Scientist: The target is a bacterial DUF3455 domain-containing protein, and the site is a surface of beta strands bordered by loops.

The target sequence is: MTPLLRAAVLLRLIAIPIPARGADVEIPKDIAVAAGHKDVLTVKAKGVQIYKSVADKDGKLVWVLDGPLAELTDAKGTRVGCHFEGPSWETADGSRLVRDEVEKPKSASKGSADIPWLLIRVKSDDAKPGALTKVVYVQRIETSGGKAPADAPKRAGTKIGVPYEAKYVFFAPTEK

The starting 74-residue minibinder is: MEEEELREIISGMPSALAEVEASKDGKYLRIKLSVPRPYSPEVNSAITDFYLALAKYPDVEYDLNIIEDEDLER

Structure prediction before any mutation:
Amino acid sequence: MTPLLRAAVLLRLIAIPIPARGADVEIPKDIAVAAGHKDVLTVKAKGVQIYKSVADKDGKLVWVLDGPLAELTDAKGTRVGCHFEGPSWETADGSRLVRDEVEKPKSASKGSADIPWLLIRVKSDDAKPGALTKVVYVQRIETSGGKAPADAPKRAGTKIGVPYEAKYVFFAPTEK
Amino acid sequence: MEEEELREIISGMPSALAEVEASKDGKYLRIKLSVPRPYSPEVNSAITDFYLALAKYPDVEYDLNIIEDEDLER
């Protein structure tokens, strides 16, 4: 009975629940996608928020967001696309999105150290048909890092990249 | 950032050419990065990794100018 009892204890310790992925992530109301849309792609982003040193009206140097640059991977860690200025997203099949300025982004803050969660209206941008072709909203969630440094820039016109990670969820209409 | 680390990152990029000027204190870099056209996923990933490597040096600010150079595809 001793070997079986030890095996039972080890099985309980080894059987640590696999963390739920995508389950129990509550989407703030402020960035929820309206009814009539479905998610068609979810990717993980790893890269930088690029900031540029700009003088304000008093000549004080401040960091201003210049744009993102990130690699997009699927759940297996396989590279599936790129994220860059616009903001724009492109998948390996050549389909590409850019922000559609007909609607302002919506945001929800999840912590002082991390960039906010977002809902962004998007449109196709001179791209081949593909995975993103019908996408009209992109959600940025589960963000980490990416905030401008607290210390001011030392030189005008310079840039820095601030590391960030996020999950992007792409939504298309369920009908037409 | 050490010069050798920068060179290793640049050497891993497909068909890229880098021109780098550094200030005497090493805290400012002017970088011209010439890449082939059109951009490929590999080039975008390598540029992202380049920014992430620079971010390991938070006191370093830079002027990174990315130029398309059709001749690099030959």

Colleague: All structures and binding changes here are computed predictions, not laboratory measurements.

Scientist: Binder E61, on strand 3, lies against target W63, P153, K154, T158 and I160, hydrogen-bonding to T158 and the backbone of K154 and R155. Might E61->N be expected to bind more poorly?

Colleague: Yes, poorer binding is expected. N61 touches only target T158. Asparagine is shorter and uncharged, and probably cannot reach the loop backbone that glutamate holds.

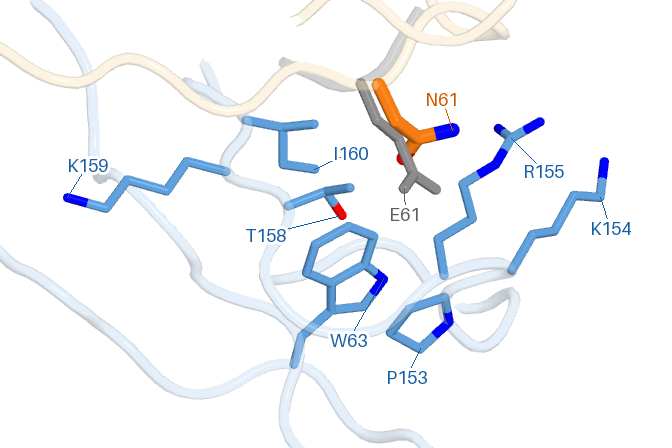
E61->N near target W63, K154, R155 and T158, with the old side chain gray, the new one orange and target residues blue. Throughout, dashed lines are the polar contacts of just the one model drawn; the text follows the consensus of the predictions, so the two can differ.

Scientist: Binder Y28, on strand 2, touches target R155 and T158. L52, on binder helix 2, meets target G47, V48 and P163, while binder loop residue D59 has no lasting contact. What happens to binding in Y28->Q/L52->Y/D59->H?

Colleague: It likely drops sharply. Q28 hydrogen-bonds to target R155 but leaves T158, Y52 adds target K46 and a hydrogen bond to the G47 backbone, and H59 stays clear. Binder E61 also loses target W63. No mutation can be blamed alone.

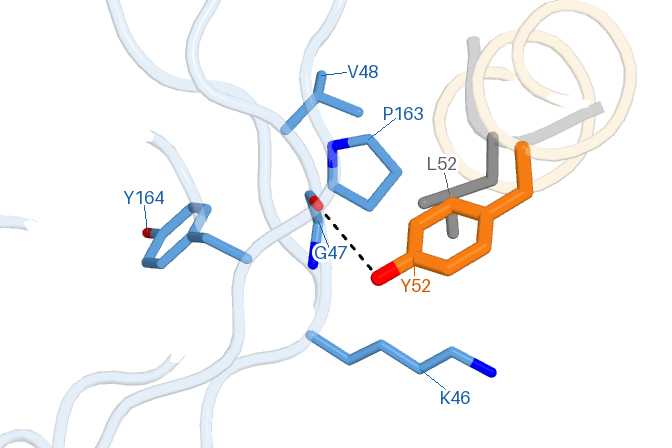
L52->Y beside target K46, G47, V48 and P163.

Scientist: If we swap in just L52->I at that same patch, does the binder hold on any differently?

Colleague: Yes, its predicted hold weakens. I52 keeps target G47 but loses V48 and P163. Branching closer to the backbone probably fills this space less well.

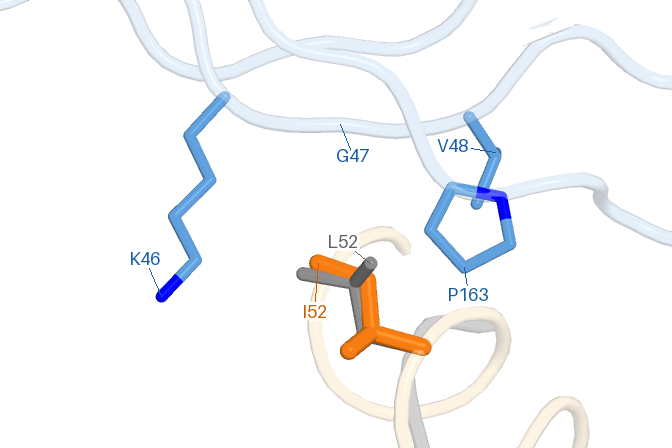
L52->I beside target G47, V48 and P163.

Scientist: Does L52->V, shortening the side chain facing those residues, push affinity up or down?

Colleague: Down, by prediction. V52 only grazes target G47 and V48, and binder T48 loses target L69 and A70. Hydrophobicity seems insufficient without leucine's shape and reach.

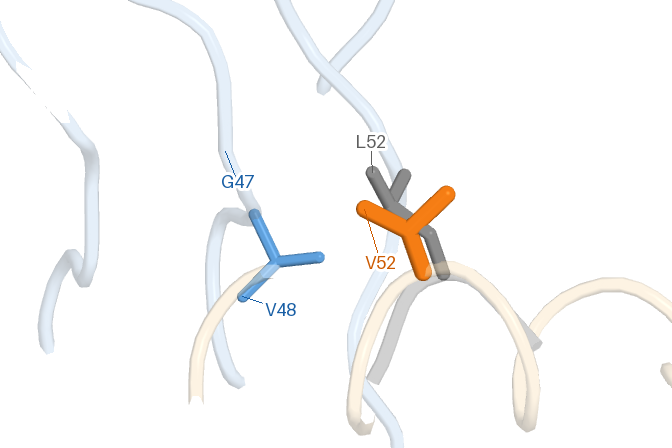
L52->V near target G47 and V48, with the old binder overlaid on the new pose.

Scientist: On binder helix 2, P41 brushes target R79, and T48 rests on target L69 and A70. What would you anticipate from P41->E/T48->V/E61->R, which also replaces the loop-binding glutamate?

Colleague: A large predicted decline. E41 meets target R79 and binder V48 keeps threonine's partners, but R61 retains only target K154. The binder shifts, and its Y62 loses a backbone hydrogen bond to target K159. Reversing the charge at 61 is a plausible cause, though not isolated.

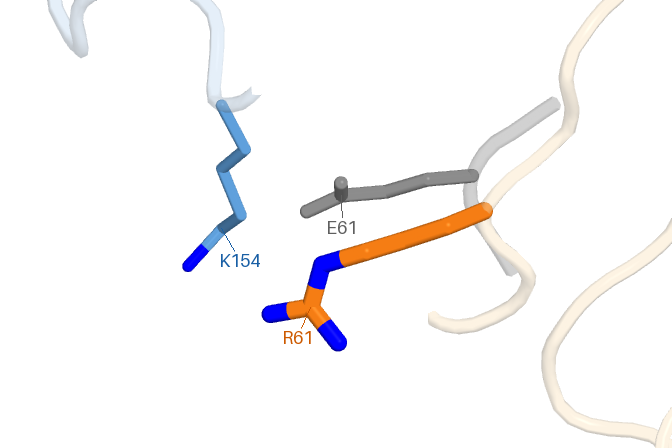
E61->R near target K154, with the old binder overlaid on the new pose.

Scientist: Binder Y62, on strand 3, pairs backbones with target K159, lies against K159 and I160, and hydrogen-bonds to the G161 backbone. How does binding shift, if at all, with Y62->M?

Colleague: Predicted binding hardly shifts, so the parent sequence stays. M62 trades those contacts for a backbone hydrogen bond to target T158. Binder Y51 gains target I160 and G161, which may compensate.

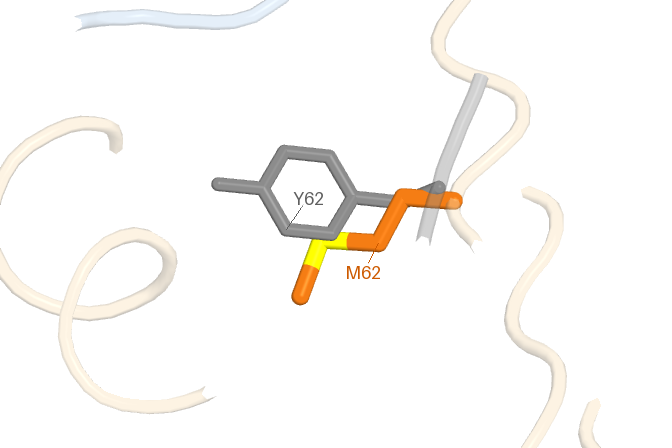
Y62->M with the old binder overlaid on the new pose and no target residue near enough to draw.

Scientist: Might T48->V alone, over target L69 and A70, be expected to bind more poorly?

Colleague: No, it is predicted to bind better, and it becomes the parent sequence. Binder V48 touches the same pair, but replacing a hydroxyl with a methyl probably suits these nonpolar neighbours. Binder D49 also no longer sits close to the like-charged target E71, though binder L52 loses target G47.

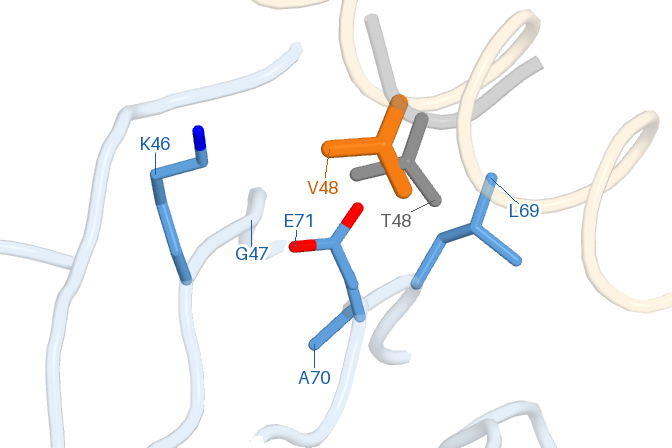
T48->V beside target L69, A70 and E71.

Scientist: Binder loop residue S15 has no stable contact. On helix 2, P41 skims target R79 and C82, and I47 touches target L69. What happens to binding in S15->G/P41->I/I47->V?

Colleague: It likely goes up, and all three join the parent sequence. G15 stays clear, V47 keeps target L69, and I41 settles against target R79, G81 and C82. Binder D49 gains a salt bridge to target K46. The fuller packing and charge pairing may help, but the credit belongs to the set.

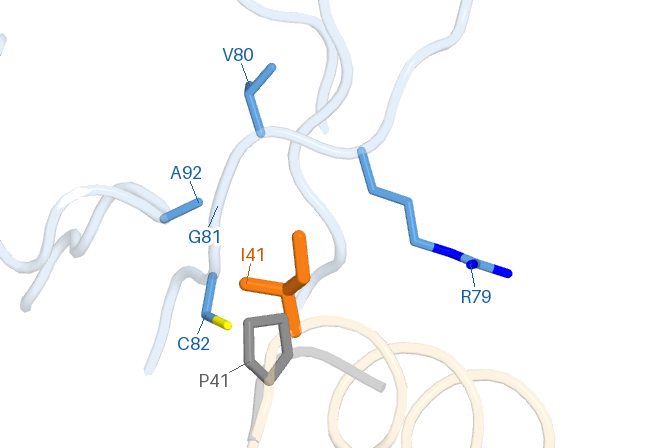
P41->I beside target R79, G81 and C82.

Scientist: Binder I41 now covers that patch, while E61 and Y62 hold the target's K154 loop and K159 strand. What would you anticipate from I41->F/E61->Q/Y62->A?

Colleague: A steep decline in predicted binding. F41 adds target V80 and A92, but Q61 keeps only target T158, and A62 only its backbone pairing. The salt bridge to target K46 also goes. Those losses probably outweigh any added packing.

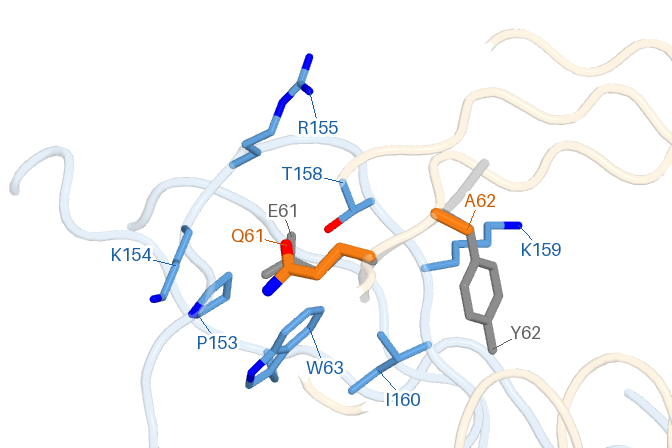
E61->Q/Y62->A near target W63, K154, T158, K159 and I160.

Scientist: Binder D63, on strand 3, has no regular target partner. In your opinion, does D63->N push affinity up or down?

Colleague: Neither direction, the prediction suggests, and it isn't kept. N63 only brushes target G157 and T158, probably too lightly to matter.

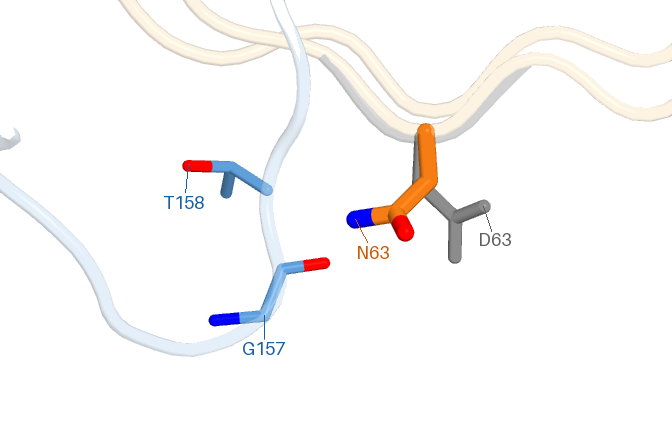
D63->N near target G157 and T158.

Scientist: Binder loop residue S23 grazes target R155, A55 on helix 2 touches target P163, and E61 has its hydrogen-bond network. If we swap in S23->Y/A55->T/E61->I, does the binder hold on differently?

Colleague: Yes, its modelled hold is far weaker. T55 keeps target P163, but neither Y23 nor I61 makes lasting contact. Binder Y62 loses target K159, and binder R30 nears the like-charged target R155. Isoleucine's side chain cannot hydrogen-bond as glutamate's does, which may contribute.

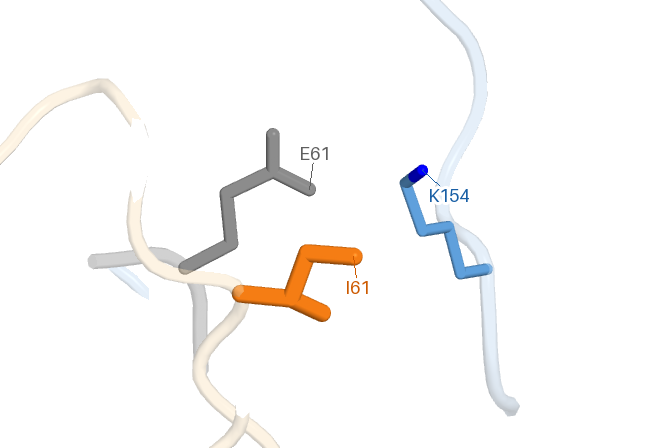
E61->I near target K154, with the old binder overlaid on the new pose.

Scientist: Binder I66, on strand 3, doesn't consistently touch the target. Can you tell me how binding shifts with I66->V?

Colleague: It isn't expected to shift, and the parent sequence stands. V66 is also off the interface, so trimming it presumably costs little.

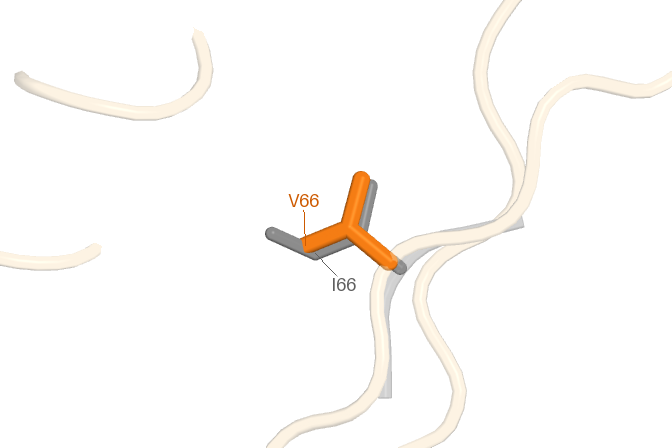
I66->V, with no target residue near enough to draw.

Scientist: Binder M1 and I66 lack stable contacts, while I41 lies on target R79, G81 and C82. Might M1->I/I41->E/I66->V bind more poorly?

Colleague: No, predicted binding is similar, and the variant isn't carried forward. I1 and V66 stay clear. E41 keeps target R79 and G81 and exchanges C82 for A92, hydrogen-bonding to its backbone. That polar contact may offset the lost packing, so position 41 apparently need not be hydrophobic.

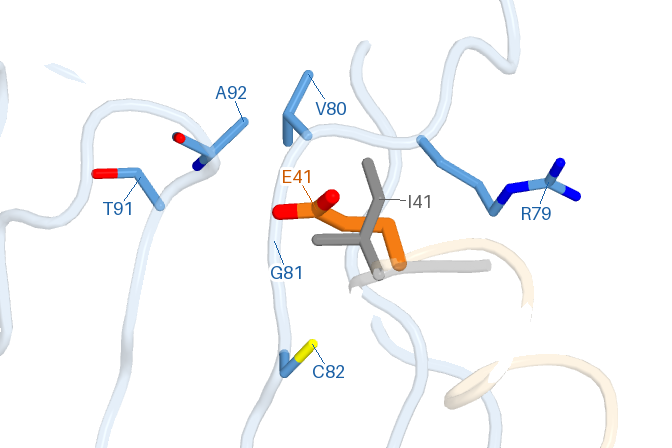
I41->E beside target R79, G81, C82 and A92.

Scientist: Binder L52 now touches target K46, V48 and P163, with E61 and Y62 still on their target loop and strand. What happens to binding in L52->Y/E61->Q/Y62->W?

Colleague: It likely falls a long way. Y52 adds hydrogen bonds to the target backbone at G47 and Y164. Q61 keeps glutamate's hydrogen bonds but loses target P153 and I160, while W62 loses the bond to target G161. So much survives that the contacts don't explain a drop this large.

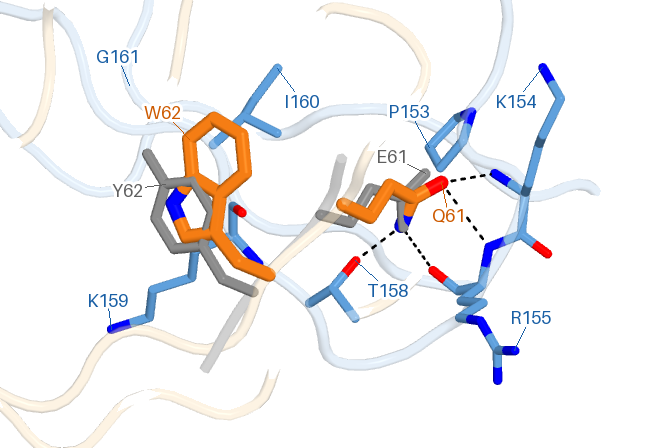
E61->Q/Y62->W near target K154, R155, T158, K159 and I160.

Scientist: Binder Y51, on helix 2, covers target V48, I50 and L69. With E61 on the target loop and D63 free, what would you anticipate from Y51->L/E61->R/D63->N?

Colleague: A large decline in computed binding. L51 keeps only target V48, and R61 merely skims target W63, K159 and I160. N63 hydrogen-bonds to the target G157 backbone, but binder D49 loses its salt bridge. Reduced hydrophobic cover and the lost loop contacts may both matter.

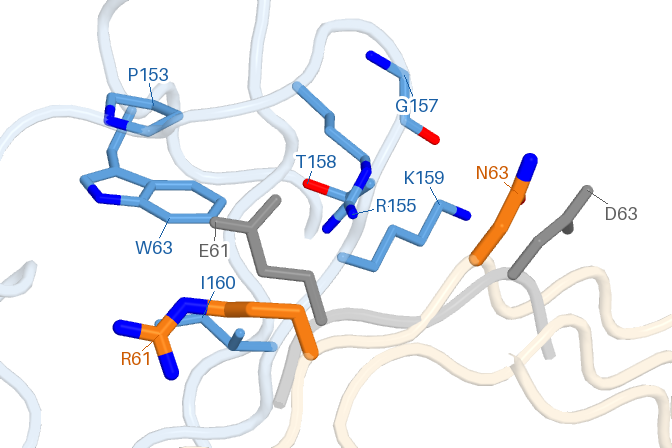
E61->R/D63->N near target W63, G157, K159 and I160.

Scientist: Which design comes out best overall?

Colleague: The one carrying S15->G/P41->I/I47->V/T48->V, predicted to bind far better than the start, with a confidently modelled interface.

Its sequence is: MEEEELREIISGMPGALAEVEASKDGKYLRIKLSVPRPYSIEVNSAVVDFYLALAKYPDVEYDLNIIEDEDLER

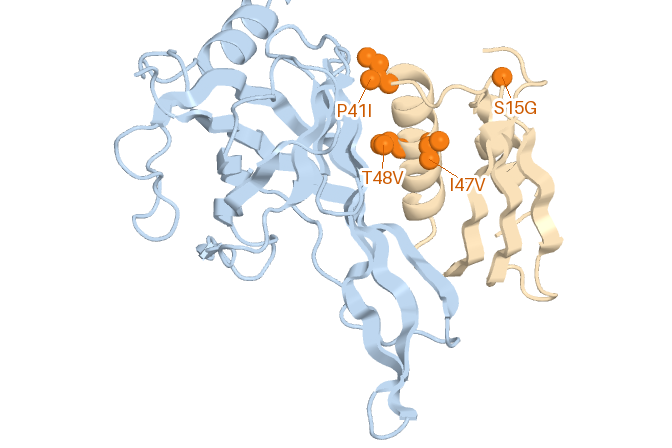
The final complex, with the target pale blue, the binder pale orange and side chains that differ from the start as orange spheres.

Scientist: What does this target want from a binder?

Colleague: The predictions favor a nonpolar helix face over target V48, I50, L69, A70 and P163. On the binder, that means valine over threonine at 48 and leucine over isoleucine or valine at 52, alongside V47, Y51 and A55. Around it, binder N44 and S45 supply hydrogen bonds, and D49 pairs with target K46. Binder position 41 appears to accept isoleucine or glutamate.

They also favor glutamate at binder position 61, reaching target T158 and the K154 and R155 backbone. Beside it, binder Y62 pairs with the target strand, although methionine is tolerated, and conservative changes at 63 and 66 matter little. Avoid beta-branched residues at 52, and be wary of tyrosine there, which appears only in poorly faring combinations. Above all, avoid replacing E61: every variant that does so is predicted to bind worse, although only asparagine is tested alone.